The target was the sporulation inhibitor of replication protein SirA from Lysinibacillus.

Target sequence: MRTYSIYKIKEEHLTFIFGRERKLLEMMQGCEDANEKSLKELAYICETIHFDEIAAMLEAQLDSKYAHLEKTRNALFLEHPIKGKMAIYLVERKICVYCEGSRMLDLDLFQMLAKMSERFIAFNKQENECGWLKPMKYTMH

Starting minibinder sequence: YIEELEKLLKNKKLKDYIDYIIMAKGLIEELYEAIEKYEKTGDEEIKELVEEIIEYFEYLASQ

Backbone model:
């Protein structure tokens, strides 16, 4: 099972964060300990993510091949008969994603979220992998 | 398919993006494996996978 943590970076911090994604990942791992300083740092760097907006965007974009979409207050459950299953939770300022099956399922999600904003960044702690969901218009040196 | 992929990977923009876009490097490896499997088997489901990944890299290159 693959897991991702997805954050939406504030526009004023993009140039600072670009190129320092690994440092951000290390800080976000510290925030999982839920200490007050770490939570303030998270709130300073990341935007609030509105679950209803995410859910509406995903519902509007889902390919008719997806067999099932179930929504609760703070979670989405997706199932594709070939690609696999995905669970999406909104926790504080983080989108937690759990994927089983083909990595094409992960890519589908990333492309759908990227249509909402270029400021989403994803971390896969298990594979030590991080990156943006699409090229940024303001990427610099 | 291999020739098209290698031409696409020579794209300057795509080379710049691969290192910072999530999953991009891993998908290149999967694409080469899928192309090889398709050439050996002719499996149409593998062909669809190959085309989906190539379309994604074409999208990135156009950004």
């Amino acid at each position: 099972m693959r897991t991702y943590s997805i954050y939406k970076i504030k526009e004023e911090h993009l140039t600072f964060i670009f190129g320092r994604e690994r440092k951000l990942l290390e800080m976000m791992q510290g925030c999982e300990d839920a200490n007050e300083k770490s939570l303030k740092e998270l709130a300073y760097i990341c935007e609030t993510i509105h679950f209803d907006e995410i859910a509406a965007m995903l519902e509007a974009q889902l390919d008719s091949k997806y067999a099932h979409l179930e929504k609760t207050r703070n979670a989405l459950f997706l199932e594709h008969p070939i690609k696999g299953k995905m669970a999406i939770y909104l926790v504080e300022r983080k989108i937690c994603v759990y994927c089983e099956g083909s990595r094409m399922l992960d890519l589908d999600l990333f492309q759908m979220l990227a249509k909402m904003s270029e400021r989403f960044i994803a971390f896969n702690k298990q594979e030590n992998e991080c990156g943006w969901l699409k090229p940024m218009k303001y990427t610099m040196h | 398919y291999i020739e098209e992929l290698e031409k696409l990977l020579k794209n300057k923009k795509l080379k710049d993006y691969i290192d910072y876009i999530i999953m991009a490097k891993g998908l290149i490896e999967e694409l080469y494996e899928a192309i090889e499997k398709y050439e050996k088997t002719g499996d149409e489901e593998i062909k669809e996978l190959v085309e989906e990944i190539i379309e994604y890299f074409e999208y990135l290159a156009s950004q």

Every structure here, and every gain, loss or lack of change, was computed rather than measured.

The first variant combined the binder's loop mutations I21M and M23D with Y56R and Y59K in helix 4. On the target, I21 had touched W132, K134 and P135; M23 had touched R103, D106 and F110; Y56 had met L107 and Q111; and Y59 had grazed K134. The set was predicted to be neutral and was not kept. D23 hydrogen-bonded to target Y4 and N124, and R56 formed a salt bridge with target D108, but nearby like charges and lost backbone bonds to target W132 may have offset this.

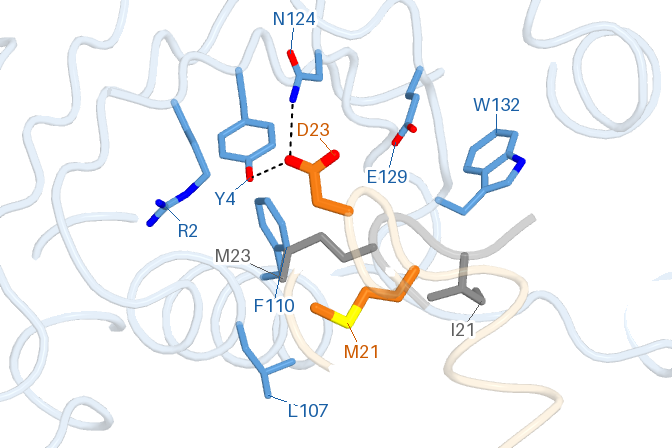
M23D and I21M (old side chains gray, new orange), with target Y4, L107, N124 and W132 in blue. Each close-up shows one of several predicted models, with close polar atoms joined by dashes; the text goes by what most predictions agree on, which may be fewer bonds.

L27V in helix 3 was paired with Y56R, replacing two residues that rested against target L107. The calculation disfavored the pair. No reliable pose emerged, so reduced hydrophobic cover of L107 was only a possible cause.

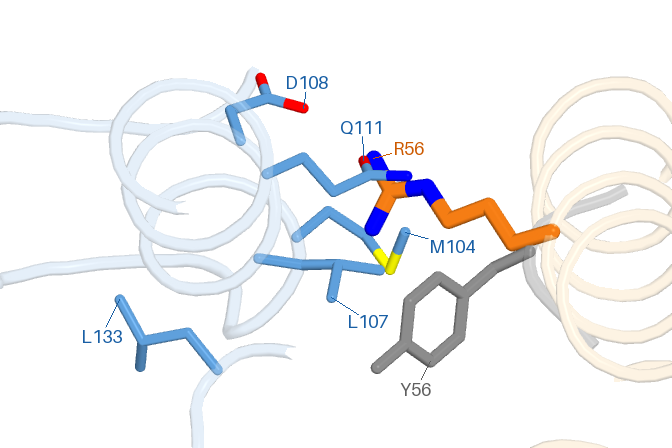
Y56R laid onto the earlier pose, near target L107, D108 and Q111.

Y17F in helix 2 and I21R changed two neighbors of target P135. Predicted affinity stayed about the same, and the starting design was retained. In a shifted pose, F17 contacted target L133, K134 and P135, while R21 paired with target E129 but approached target R22, perhaps balancing attraction with repulsion.

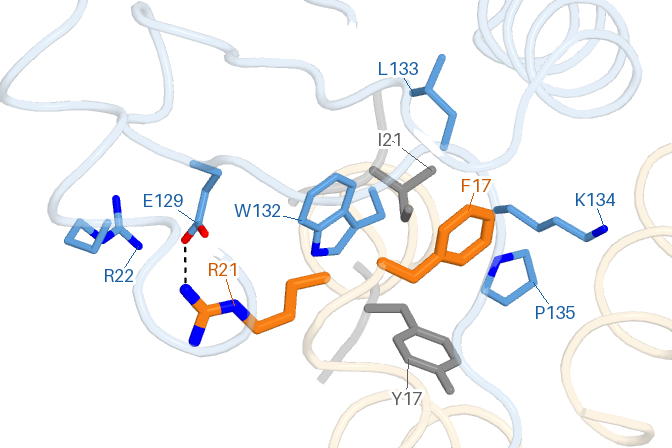
I21R and Y17F near target R22, E129 and P135, with the old binder laid onto the new pose.

M23S and L27A shortened the methionine lying against target R103, D106 and F110 and the leucine against target L107. The modelled interaction became much stronger, making this the best design so far. S23 hydrogen-bonded to target Y4 and R103 and, through its backbone, to E129, whereas A27 made little contact. A small hydroxyl side chain probably suited this polar site, although neither mutation was tested alone.

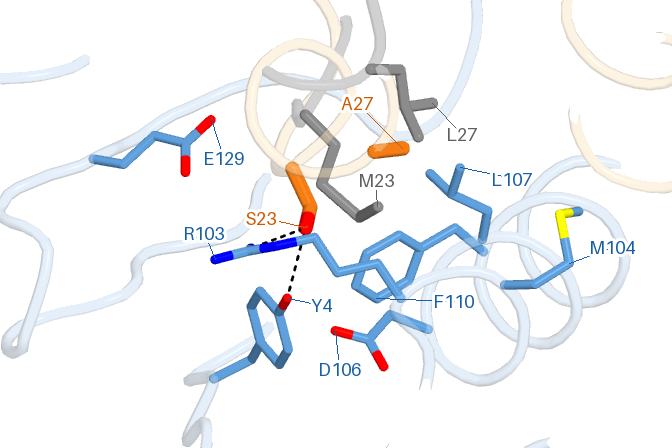
M23S and L27A among target Y4, R103, L107 and E129.

On that background came A24V, A27Q and E30D in helix 3, with E52S in helix 4. Both alanines had only brushed the target, E30 had hydrogen-bonded to target S102 and the R103 backbone, and E52 had paired with target K83. Predicted affinity decreased sharply. The binder could not be placed with confidence; crowding at the alanine sites and lost polar contacts were both plausible causes.

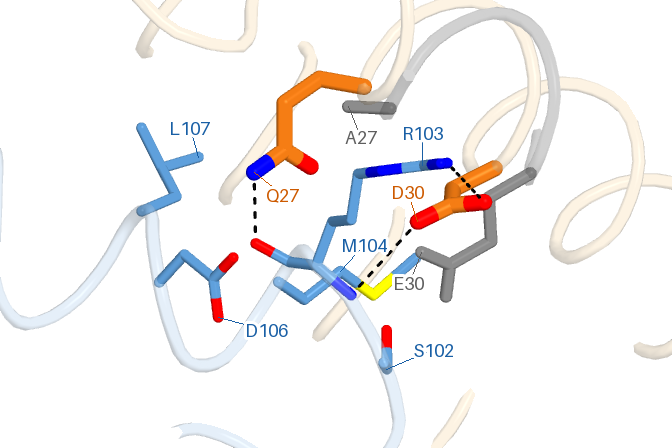
E30D and A27Q beside target S102, R103 and L107.

I21V trimmed a side chain touching target K134 and P135, while S23A removed the hydroxyl bonded to target Y4 and R103. Together they were predicted to be deleterious. V21 kept both neighbors, but A23 retained only the backbone bond to target E129, suggesting that the hydroxyl mattered, though valine may have shared the blame.

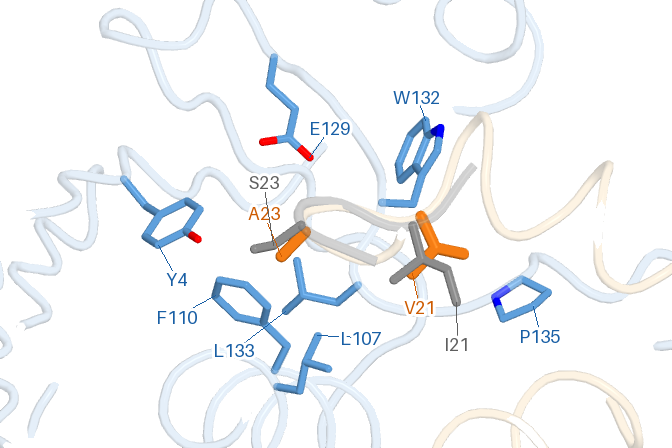
S23A and I21V with target Y4, E129 and P135.

Y20Q in helix 2 replaced a ring against target F18, and E52D shortened an acid near target K83, M104 and D108. The calculation favored this variant, and both mutations were carried forward. Q20 preserved the tyrosine's contacts and added a hydrogen bond to the target M136 backbone. D52 kept the K83 salt bridge and, in this model, avoided the like charge of D108. Either change could have helped.

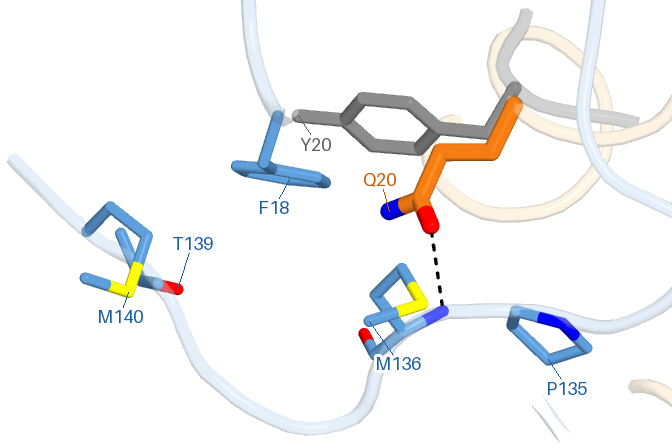
Y20Q near target F18, P135 and M136.

I21V, beside target K134 and P135, was next combined with Y56K, which removed a ring lying across target M104, L107 and Q111. The modelled interaction became much weaker. K56 gained a salt bridge with target D108, but binder Q20 and S23 lost hydrogen bonds to target W132 and R103, respectively. The new charge pair apparently could not make up for the smaller hydrophobic surface and lost bonds.

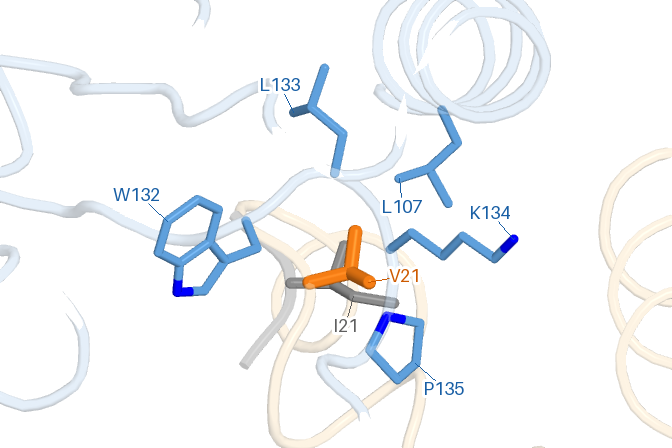
I21V beside target L133, K134 and P135.

Q20W and A24Y were introduced with E48F and L49V in helix 4. Q20 had bonded to target W132 and M136, A24 had grazed target L107 and E129, E48 had paired with target K65, and L49 had touched target S102. The combination was strongly disfavored by the calculation. Without a dependable pose, excess aromatic bulk and lost polar bonds remained guesses.

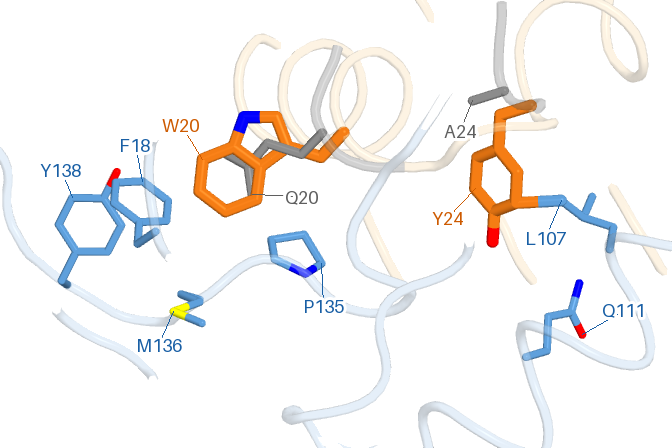
Q20W and A24Y with target F18, L107 and M136.

I22P was tried with Y56K. The loop residue I22 had nestled among target Y4, F110, A122, F123 and E129 through G131, sharing a backbone bond with W132; Y56 had covered target M104, L107 and Q111. A large decrease in predicted affinity followed. P22 touched only target Y4 and C130, and K56 paired with target D108 but left M104 and L107. Lost packing at either site could have contributed.

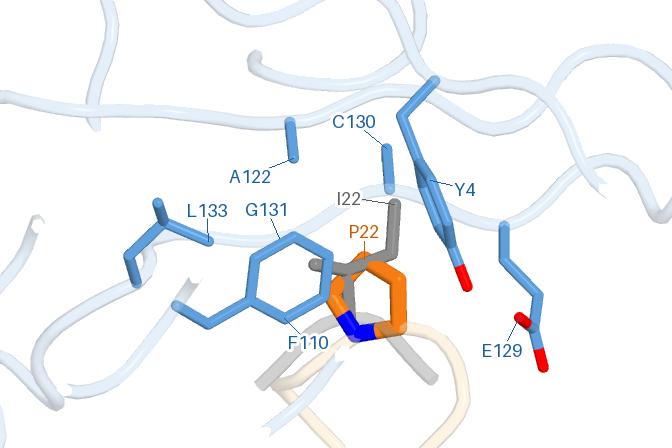
I22P among target Y4, F110 and C130.

N11S changed a loop residue with no lasting target contact, and I21V again shortened the neighbor of target K134 and P135. The modelled interaction weakened. S11 stayed out of contact and V21 kept the same partners, so local contacts did not explain the result, although position made valine the likelier cause.

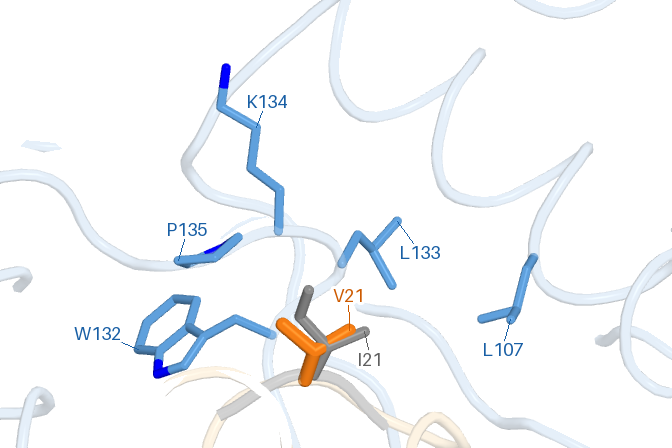
I21V with target W132, K134 and P135.

A27P and Y56H altered a light contact with target R103 and L107 and the ring over target M104, L107 and Q111. They were predicted to be highly deleterious. No trustworthy pose was obtained. Proline may have distorted helix 3, and histidine offered less hydrophobic surface than tyrosine.

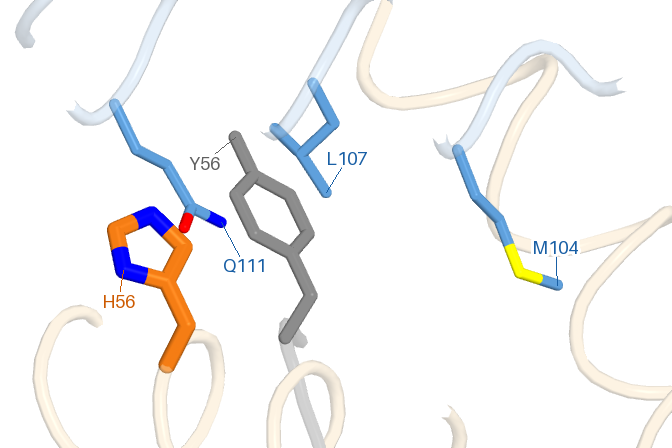
Y56H next to target M104, L107 and Q111.

Q20E, I21A, E30D and E48D changed residues whose target partners included M136, P135, S102 and K65, respectively. Predicted affinity fell steeply. E20 and D30 formed salt bridges with target K137 and R103, yet D48 scarcely reached K65, A21 lost target K134, and the backbone bonds to target W132 disappeared. The new charge pairs seemingly did not cover these losses.

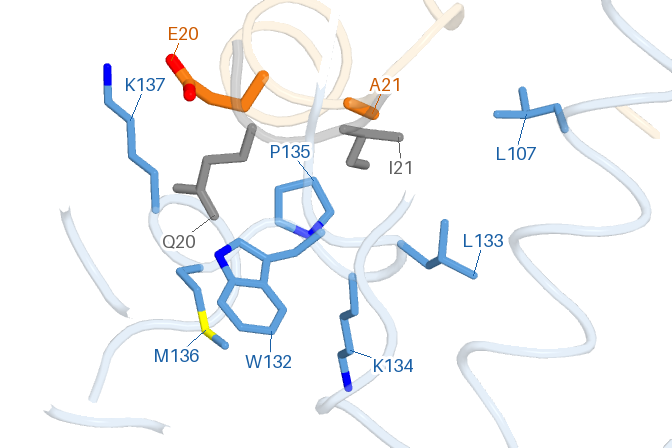
Q20E and I21A near target W132, P135 and K137.

I2L in helix 1 and D16Q and D19E in helix 2, all at sites without persistent target contact, accompanied I22P at the pocket lined by target Y4 and F110. Predicted affinity increased, and this became the best design so far. P22 lay against target E129, C130 and G131, S23 gained a hydrogen bond to target D106, and the other three new residues stayed off the interface. Proline may have stiffened the loop usefully, but its effect was not isolated. The result suggested that Y56K had burdened the earlier I22P variant.

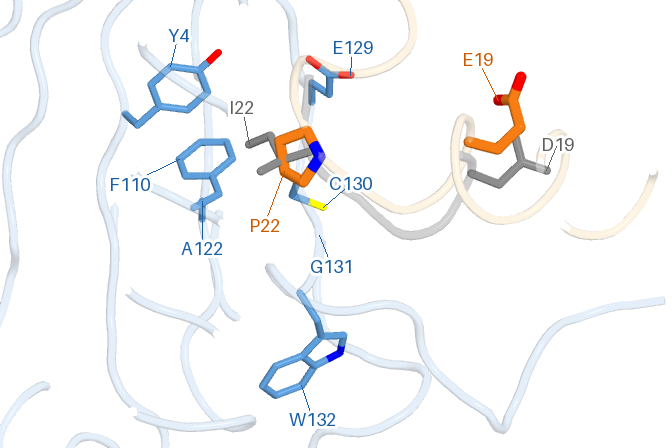
I22P and D19E, with target E129, C130 and G131.

E30Y replaced the acid bonded to target S102 and R103, and Y56A removed the ring against target M104, L107 and Q111. The calculation heavily disfavored the pair. The pose was uncertain, possibly because a polar anchor and a hydrophobic one had been removed together.

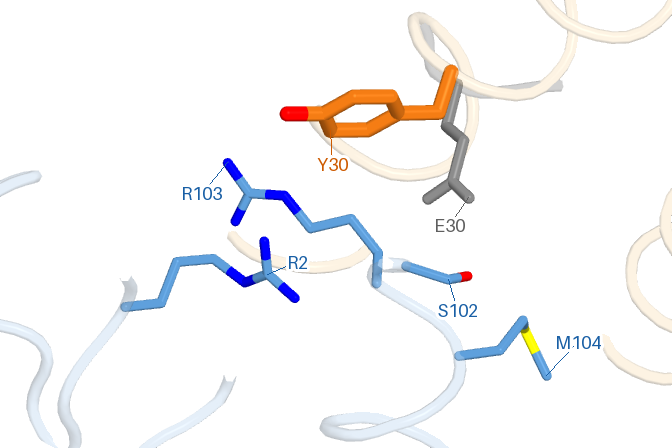
E30Y laid onto the earlier pose, beside target S102 and R103.

S23E and D52W enlarged the serine bonded to target Y4, R103 and D106 and the aspartate paired with target K83. The modelled interaction was far weaker, with no reliable placement. Tryptophan could not keep the salt bridge, and glutamate may have been too long for a site flanked by the target acids D106 and E129.

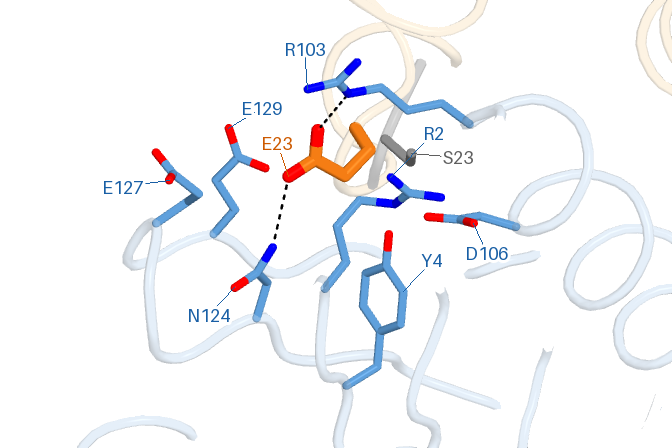
S23E among target Y4, R103, D106 and E129.

Q16E, away from the interface, was combined with Q20Y, S23P and A27L. Q20 had bonded to target M136, S23 to target Y4, R103, D106 and E129, and A27 had touched target R103. The set was predicted to be strongly deleterious. Y20 made a backbone bond with target W132, P23 touched target Y4, D106, L107 and F110, and L27 reached target M104, but this probably did not replace the serine's hydrogen bonds.

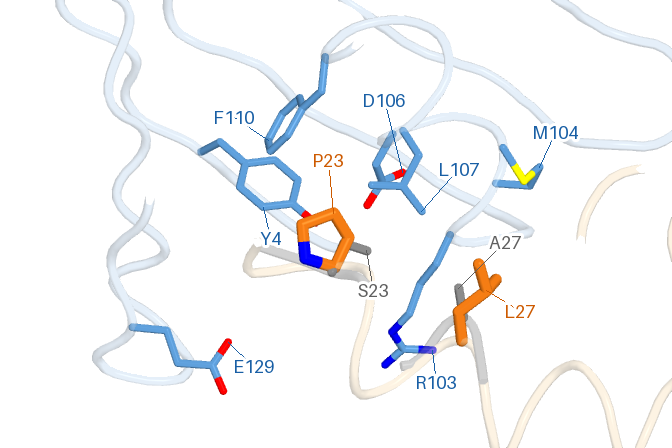
S23P and A27L with target Y4, R103, M104 and D106.

P22A changed the proline against target E129 through G131, and Q63H changed the binder's terminal residue, which had skimmed target P135 and K137. Predicted affinity decreased. A22 touched target F110 and G131, backbone bonds to target W132 returned, and the H63 backbone bonded to K137. These gains did not explain the decline; a more flexible loop was one possibility.

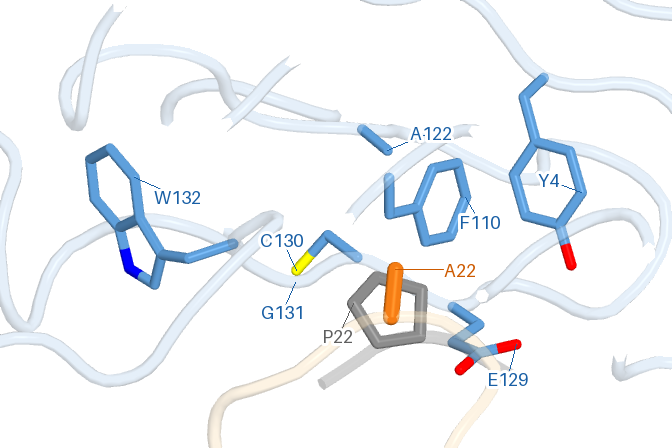
P22A near target F110, G131 and W132.

The best design overall carried I2L, D16Q, D19E, Y20Q, I22P, M23S, L27A and E52D, and the calculation strongly favored it over the start.

Final sequence: YLEELEKLLKNKKLKQYIEQIPSAKGAIEELYEAIEKYEKTGDEEIKELVEDIIEYFEYLASQ

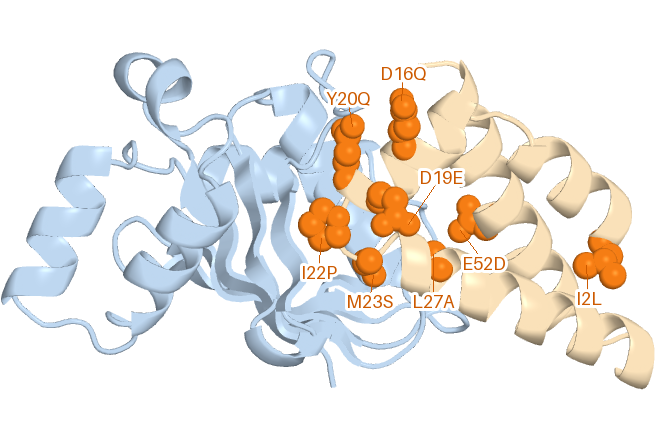
The final complex, with the target pale blue, the binder pale orange and side chains differing from the start as orange spheres.

Although mutations were always tested in groups, the predictions favored a compact binder loop with serine at 23, hydrogen-bonding to target Y4, R103, D106 and E129, and small alanines at 24 and 27. Proline at 22 suited the final background, alongside I21 against target P135 and Q20 bonding to the target M136 backbone. They also favored tyrosine at 56 over target M104, L107 and Q111, and three well-placed acids: E30 at target S102 and R103, E48 at target K65, and D52 at target K83. The combinations to avoid, by these predictions, were those that removed the hydroxyl at 23, enlarged the alanines, shortened I21, E30 or E48, or gave up Y56, whose replacement was at best neutral even when it brought a new salt bridge.